Researcher: The target is a protein adenylyltransferase, or possibly one domain of it, and the binder is a nanobody.

Target: METKKTQTLRKLKSNIKTIKNFGVERIGLFGSVVKGMSGKDSDIDIIVEFKKEDETFSNLMNLYFFLEKLFGRKVDLVTKDSISPYIKPYILKEVVYIEGLS

Starting nanobody: EVQLVESGGGLVQPGRSLTLSCAASGFIFDDTAMGWYRQAPGKQRELVAAIQGGDTAYADSVKGRFTISRDNAKNSIYLQMNSLRPEDTALYYCARLDRYPGFRARIVWGQGTQVTVSS

A model of the two together, with the target as the first chain:
């Protein structure tokens, strides 16, 4: 039986080429899916880091639309710099990144 | 005070067109990311189109049929909806995005305008 965390990570890893094409250097999960507390209505919390030259509105939005379609549910997509400094250390401690992006 | 006021919704037959408008006030409009969300009965609110500056993005379900545009002189965004289908029936919301649409931080919503596509 595959956990939701493992299933979600596998979907990201299976689509690594497409994710890379948006200019993504790192992508990871955090929040309820990682902590094993996600329900049917839970958002999927995703942190992303783009190459500096590729952090554009188009790349972010197209990645967002791709991920929403991939998971069939609402995605909270954040960049490292968009996270409040008050909670950033806690999020970065729990995040699970996929490998293979570089 | 930030205000977003949608208009242009209505009842239309499949295959027809509508243009939604959103008048914005209370913030510096130029370069602010804006978008259109919709919520069909029993479903979660979903982003369908977004715009910042000259850059646009669309959900796959509306690509090729919907066009988002902005007029900075009128502090407005628009959604041209062509080839409407029954599944486009929803309450449509104008939204000010906080740089990263889909994030829970600081999305400001309008009150919505109903679009109903029915025979």
């Amino acid at each position: 039986m595959e956990t939701k965390k493992t299933q979600t990570l596998r979907k990201l890893k299976s689509n690594i080429k497409t994710i890379k094409n948006f200019g993504v250097e790192r992508i990871g999960l955090f929040g309820s899916v990682v902590k094993g507390m996600s329900g049917k209505d839970s958002d999927i919390d995703i942190i992303v880091e783009f190459k500096k030259e590729d952090e554009t509105f188009s790349n972010l939005m197209n990645l967002y639309f791709f991920l929403e379609k991939l998971f069939g549910r609402k995605v909270d997509l954040v960049t490292k710099d968009s996270i409040s400094p008050y909670i950033k250390p806690y999020i970065l401690k729990e995040v699970v990144y996929i490998e293979g992006l570089s | 005070e930030v205000q977003l006021v949608e208009s242009g919704g209505g009842l239309v037959q499949p295959g027809r067109s509508l243009t939604l408008s959103c008048a914005a006030s209370g913030f510096i409009f130029d370069d602010t990311a804006m978008g259109w969300y919709r919520q069909a009965p029993g479903k979660q609110r979903e982003l369908v189109a977004a715009i910042q500056g000259g850059d646009t993005a669309y959900a796959d379900s509306v690509k090729g049929r919907f066009t988002i545009s902005r007029d900075n002189a009128k502090n407005s965004i628009y959604l041209q909806m062509n080839s409407l289908r029954p599944e486009d029936t929803a309450l449509y919301y104008c939204a000010r995005l906080d740089r990263y649409p889909g994030f829970r931080a600081r999305i400001v919503w309008g009150q919505g305008t109903q679009v109903t596509v029915s025979s």

What is the site like?

Modeller: The target offers a largely hydrophobic helical face, including F57, L60, M61, Y64 and F65, beside a strand running from V75 to T79. The nanobody's A33, framework L47 and CDR2 loop cover that face, while CDR3 reaches the strand. Numbering is sequential along each chain, with no antibody scheme. All structures and binding outcomes here are computed, and none is measured.

Researcher: How does A50->W/Y58->E/Y100->F fare, spanning CDR2 and CDR3?

Modeller: It is predicted to weaken binding greatly. Originally, binder A50 rests against target F57 and M61, Y58 grazes target F65, and Y100 lies on target L60, T79 and S82. The mutant cannot be placed reliably, so there are no new contacts to read. Position 50 may need a snug, nonpolar fit.

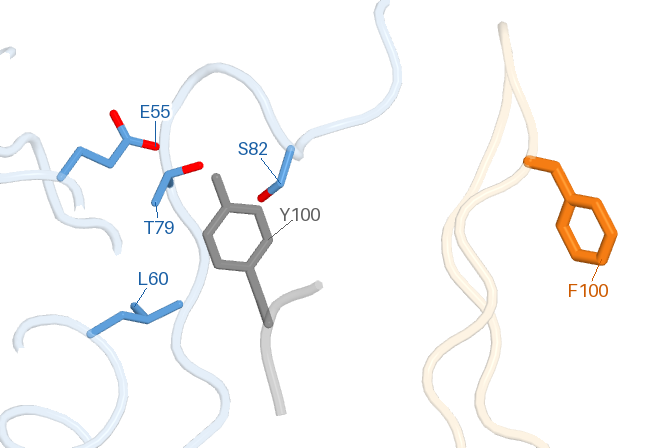
Y100->F overlaid on the earlier pose, with the old side chain gray, the new one orange, and target E55, L60, T79 and S82 blue. Dashes in these pictures mark polar contacts in a single prediction; a bond that most other predictions lack is treated as absent in the text.

Researcher: What about Q52->R/D55->E in CDR2, with P101->S in CDR3?

Modeller: Predicted affinity rises, and all three replacements carry forward. The pose shifts. Binder D55 only leaned on target F57, whereas E55 also touches target T56 and hydrogen-bonds to target S58 and the F57 and S58 backbone. Glutamate's extra carbon may supply the reach. Binder R52 keeps the contact with target F57, while S101 gives up proline's contact with target M61.

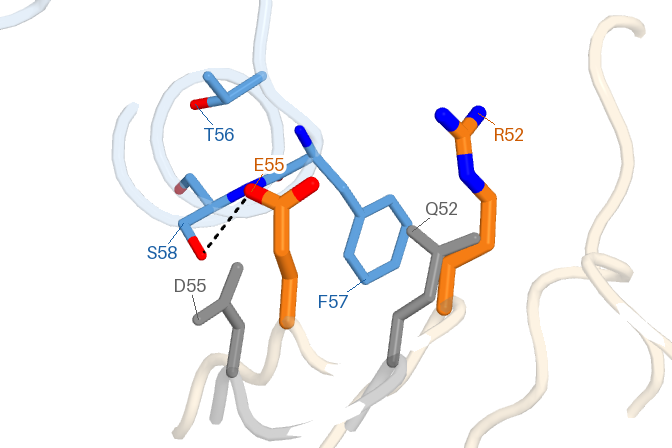
D55->E and Q52->R beside target T56, F57 and S58.

Researcher: On that design, what does A33->V/R52->Y/R99->T/Y100->L do, across all three CDRs?

Modeller: It comes out behind in the prediction. Binder V33 and Y52 still meet target F57, position 99 stays unengaged, and L100 brushes target L60 instead of S82. However, binder A50 leaves target F57 and binder E55 loses both bonds to the target backbone, which may explain the decline.

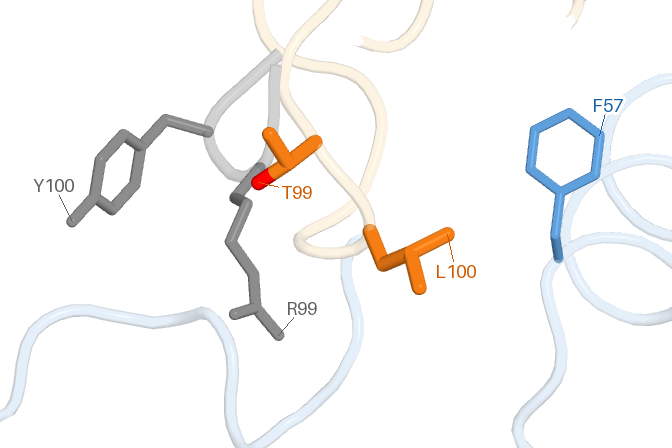
Y100->L and R99->T near target F57, with the old binder overlaid on the new pose.

Researcher: And A50->Y/Y100->S/S101->Y?

Modeller: Predicted affinity falls sharply, and no dependable pose emerges. Binder Y100 and S101 had little contact to lose, so I suspect tyrosine fits poorly where A50 meets target F57 and M61.

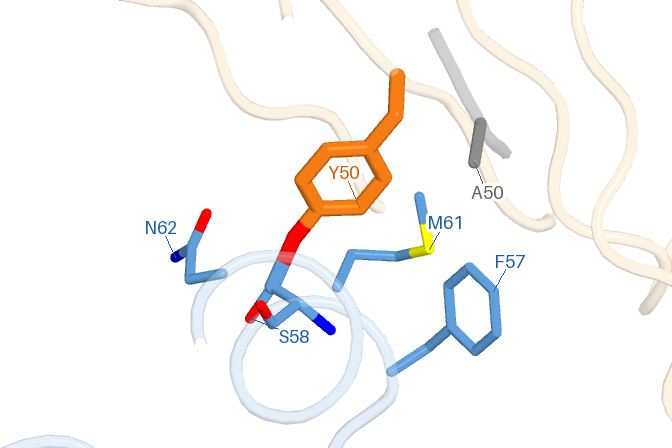
A50->Y with target F57, S58, M61 and N62.

Researcher: How about A50->V/R99->Q/Y100->S?

Modeller: This mutant is inferior by the score. Binder V50 retains alanine's contacts with target F57 and M61, position 99 remains free, and position 100 still skims target S82. The contacts do not explain the drop.

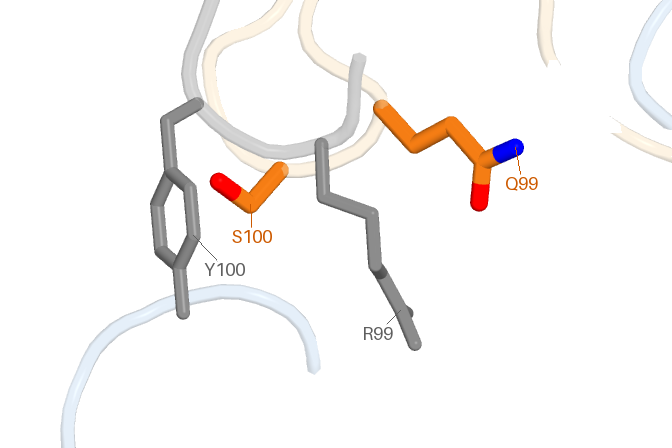
R99->Q and Y100->S, with the old binder overlaid on the new pose and no target residue close enough to draw.

Researcher: What happens with A50->S/I51->L/Y100->E?

Modeller: It comes out far behind in the prediction, without a trustworthy pose. Binder I51 and Y100 only grazed target F57 and S82, respectively. Serine is small, but its hydroxyl may suit the greasy surroundings of position 50 poorly, though the other replacements could also matter.

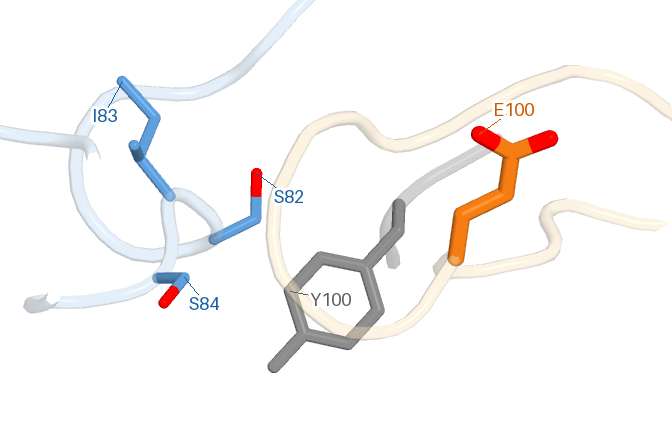
Y100->E near target S82, I83 and S84.

Researcher: And L97->F/R99->P/F103->G, all in CDR3?

Modeller: That is predicted to strengthen binding, and it becomes the best design so far. Two idle binder positions engage: F97 with target M61, and P99 with target F57 and L60. Binder F103 had been lying against target F30, I87 and I91; G103 instead hydrogen-bonds through its backbone to target D76. Binder Y100 and G102 gain backbone-to-backbone bonds with target T79 and L77, respectively. Rigid proline and flexible glycine may together help the loop follow the strand.

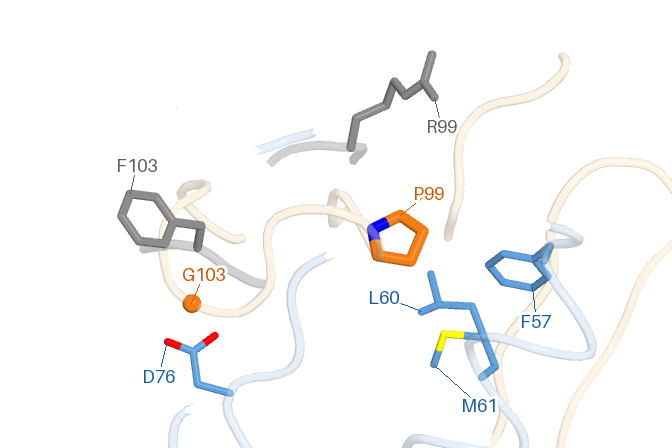
R99->P and F103->G with target F57, L60, M61 and D76, the old binder overlaid on the new pose.

Researcher: From there, what does R52->G/T56->V/Y100->F give?

Modeller: Predicted affinity falls. Binder F100 preserves tyrosine's contacts and position 56 stays peripheral, but G52 hardly reaches target F57, where arginine rested. Binder A33 also loses that ring, and binder E55 loses its bond to the target S58 backbone. Thinner coverage around target F57 is a plausible cause.

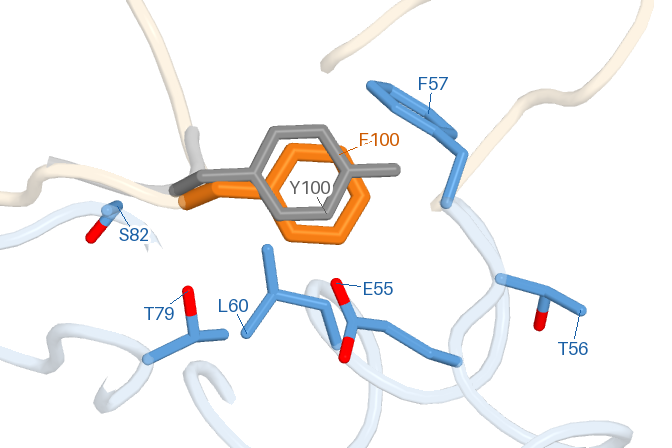
Y100->F among target E55, T56, F57, L60, T79 and S82.

Researcher: What of Y58->F/Y100->F/R104->P?

Modeller: It is inferior by the score. Binder P104 loses arginine's contact with target F30 and its salt bridge to target D76. Binder F100 keeps only target L60, the backbone bonds from binder positions 100, 102 and 103 disappear, and F58 remains marginal. Since F100 kept its bonds in the previous mutant, proline is the likelier disruption.

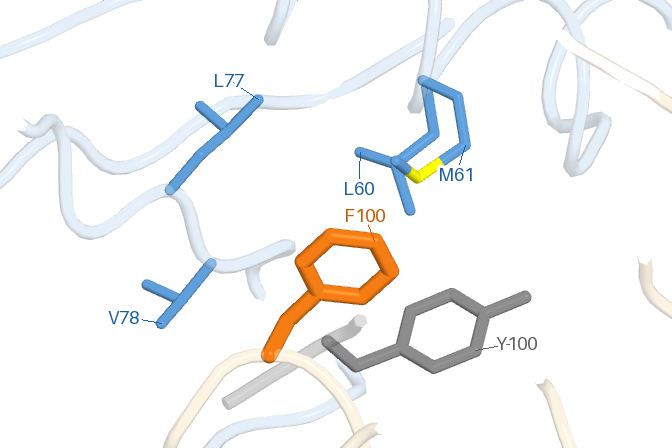
Y100->F with target L60, M61, L77 and V78, the old binder overlaid on the new pose.

Researcher: How does T56->I/F97->V/R104->T compare?

Modeller: It is predicted to weaken binding. Binder I56 still skims target S58 and V97 still meets target M61, but T104 holds neither target F30 nor D76. Binder Y100 also loses its backbone bond to target T79, again suggesting that R104 steadies the loop.

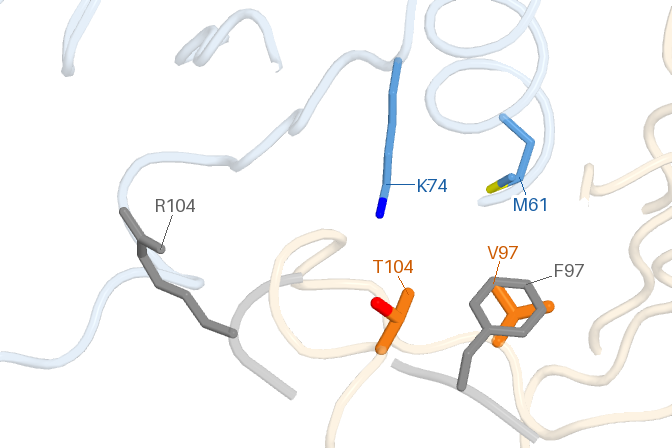
R104->T and F97->V with target M61 and K74, the old binder overlaid on the new pose.

Researcher: And I51->V/A57->L/Y58->R, all in CDR2?

Modeller: Predicted affinity falls steeply, leaving the pose uncertain. Binder I51 and Y58 were marginal contacts, but A57 sat directly against target M61 and F65, where leucine may be too large.

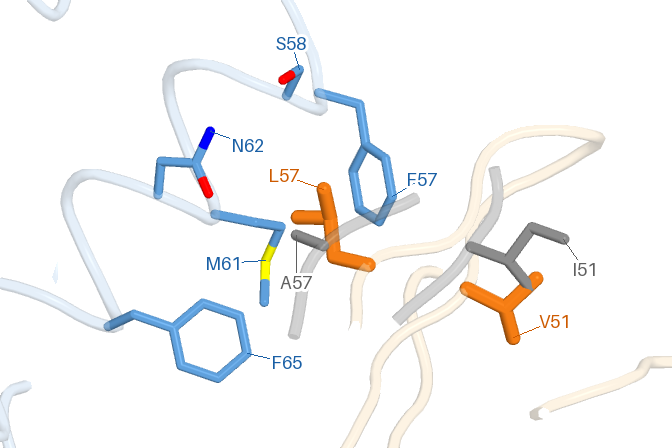
A57->L and I51->V with target F57, S58, M61, N62 and F65.

Researcher: What about A50->W/R52->L/A57->Y/S101->T?

Modeller: It is far inferior by the score and has no reliable placement. Binder R52 lay on target F57, and S101 only skirted the strand. Both binder alanines faced target M61, so large rings there could hold the surfaces apart.

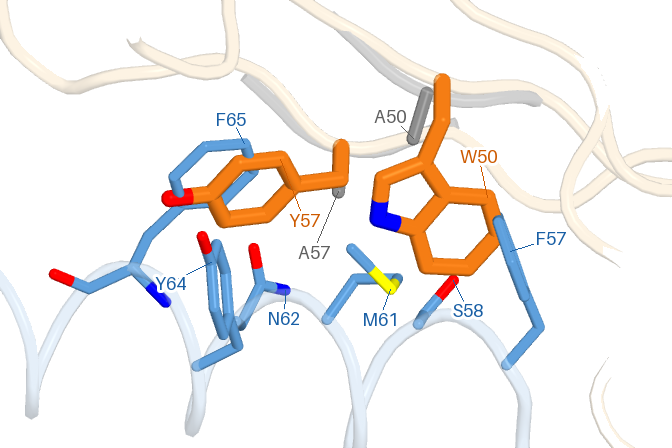
A50->W and A57->Y overlaid on the earlier pose, with target F57, S58, M61, N62, Y64 and F65.

Researcher: And A50->M/Y58->F/S101->M?

Modeller: This is predicted to weaken binding greatly, with no credible pose. Of the original binder residues, only A50 made firm contact, with target F57 and M61. Even flexible, nonpolar methionine may exceed the room there.

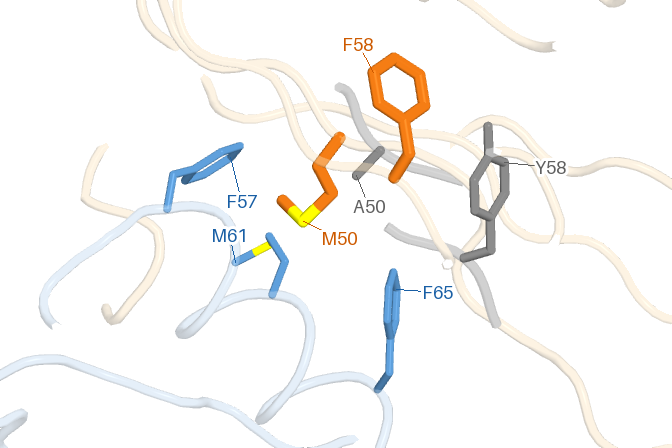
A50->M and Y58->F with target F57, M61 and F65.

Researcher: How does R52->K/F97->I/S101->L do?

Modeller: It comes out behind in the prediction. Binder K52 keeps target F57, I97 loses target M61, and L101 moves from skirting the strand to touching target M61 and Y64. Meanwhile, binder Y100 loses its backbone bonds to target T79 and S82. The new hydrophobic contact may cost the loop its alignment.

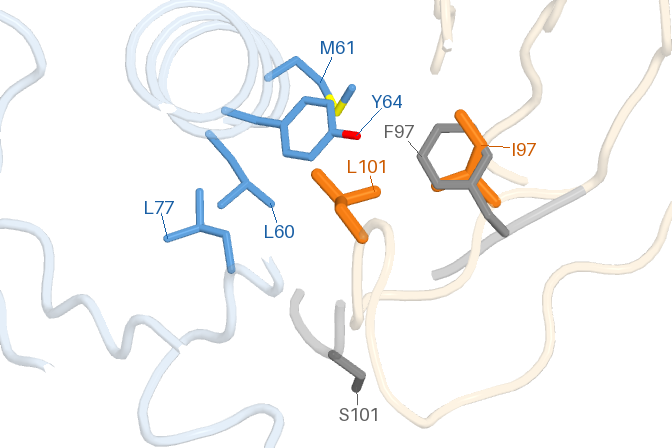
S101->L and F97->I with target L60, M61, Y64 and L77, the old binder overlaid on the new pose.

Researcher: What does A50->H/E55->Y/A57->I do in CDR2?

Modeller: Predicted affinity falls a long way, and the pose is unresolved. The mutant enlarges both binder alanines facing target M61 and removes the carboxylate that bonded to target F57 and S58. Any of these could contribute.

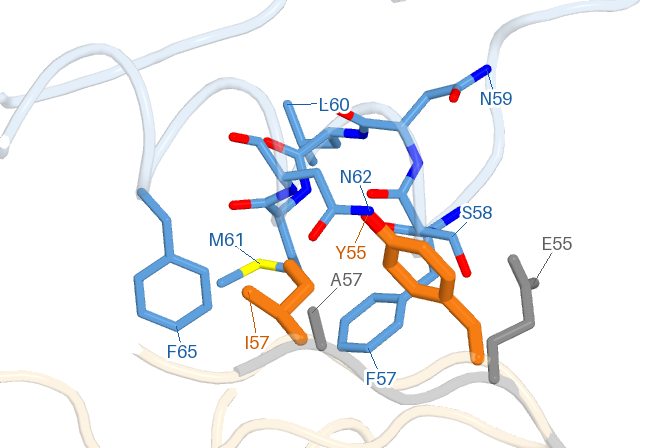
E55->Y and A57->I overlaid on the earlier pose, with target F57 through N62 and F65.

Researcher: And G54->D/T56->W/Y100->T/G102->L?

Modeller: It comes out ahead in the prediction, and all four replacements are kept. Binder L102 retains glycine's backbone bond to target L77 while adding hydrophobic contact with target M61 and Y64. Binder T100 sheds tyrosine's contacts with target E55 and L60 but preserves the bonds to target T79 and S82. Binder W56 bonds through its backbone to target S58, position 54 stays unengaged, and G103 loses its bond to target D76. Covering the helix while staying paired with the strand may explain the gain, though no replacement is isolated.

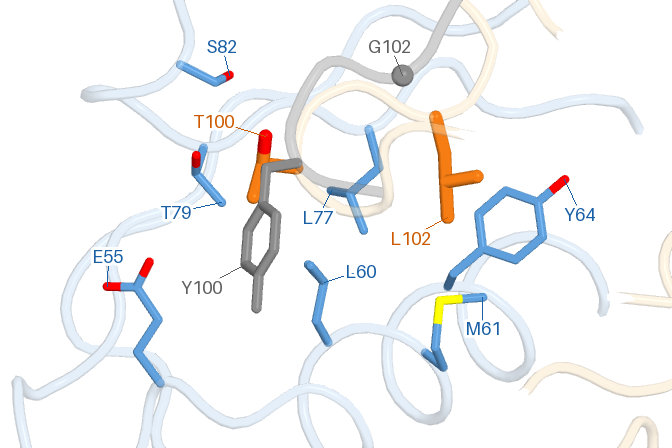
Y100->T and G102->L with target E55, L60, M61, Y64, L77, T79 and S82.

Researcher: On that background, what about I51->L/Y58->R/L102->E?

Modeller: It is far inferior by the score. Binder positions 51 and 58 remain marginal, but E102 abandons target M61, Y64 and L77 for a bond to the target S84 backbone. Binder T100 also loses target T79. A charge is probably unwelcome on the hydrophobic patch that leucine covered.

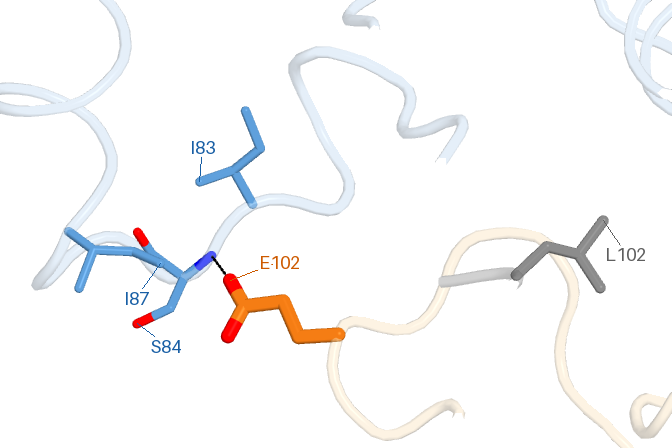
L102->E with target I83, S84 and I87, the old binder overlaid on the new pose.

Researcher: Which design is best overall?

Modeller: The one carrying Q52->R/G54->D/D55->E/T56->W/L97->F/R99->P/Y100->T/P101->S/G102->L/F103->G. Its predicted affinity is far above the starting nanobody's, and its interface is modelled with confidence.

Final nanobody: EVQLVESGGGLVQPGRSLTLSCAASGFIFDDTAMGWYRQAPGKQRELVAAIRGDEWAYADSVKGRFTISRDNAKNSIYLQMNSLRPEDTALYYCARFDPTSLGRARIVWGQGTQVTVSS

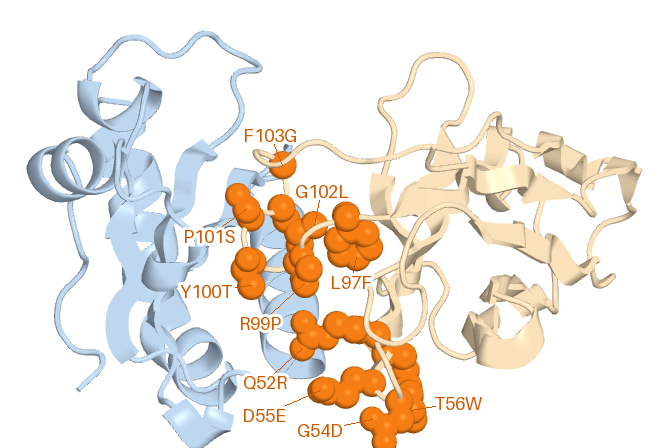
The final complex, with the target pale blue, the binder pale orange and side chains that differ from the start as orange spheres.

Researcher: So what does this target want from a binder?

Modeller: The predictions favor close hydrophobic coverage of target F57, M61, Y64 and F65. On the binder, that means alanines at 50 and 57, larger nonpolar residues such as L47, F97 and L102, and A33, P99 and the long R52 side chain around target F57. Binder E55 supplies hydrogen bonds at target F57 and S58, and binder D60 pairs with target K69.

They also favor a CDR3 whose backbone at 100 and 102 pairs with target T79 and L77, with binder R104 lying against target F30 and reaching an aspartate, D45 in the final complex. They disfavor bulk at binder 50 or 57, polarity at 50, negative charge at 102, and removing the side chain at 52 or the arginine at 104. Because the replacements come in groups, each preference remains an inference.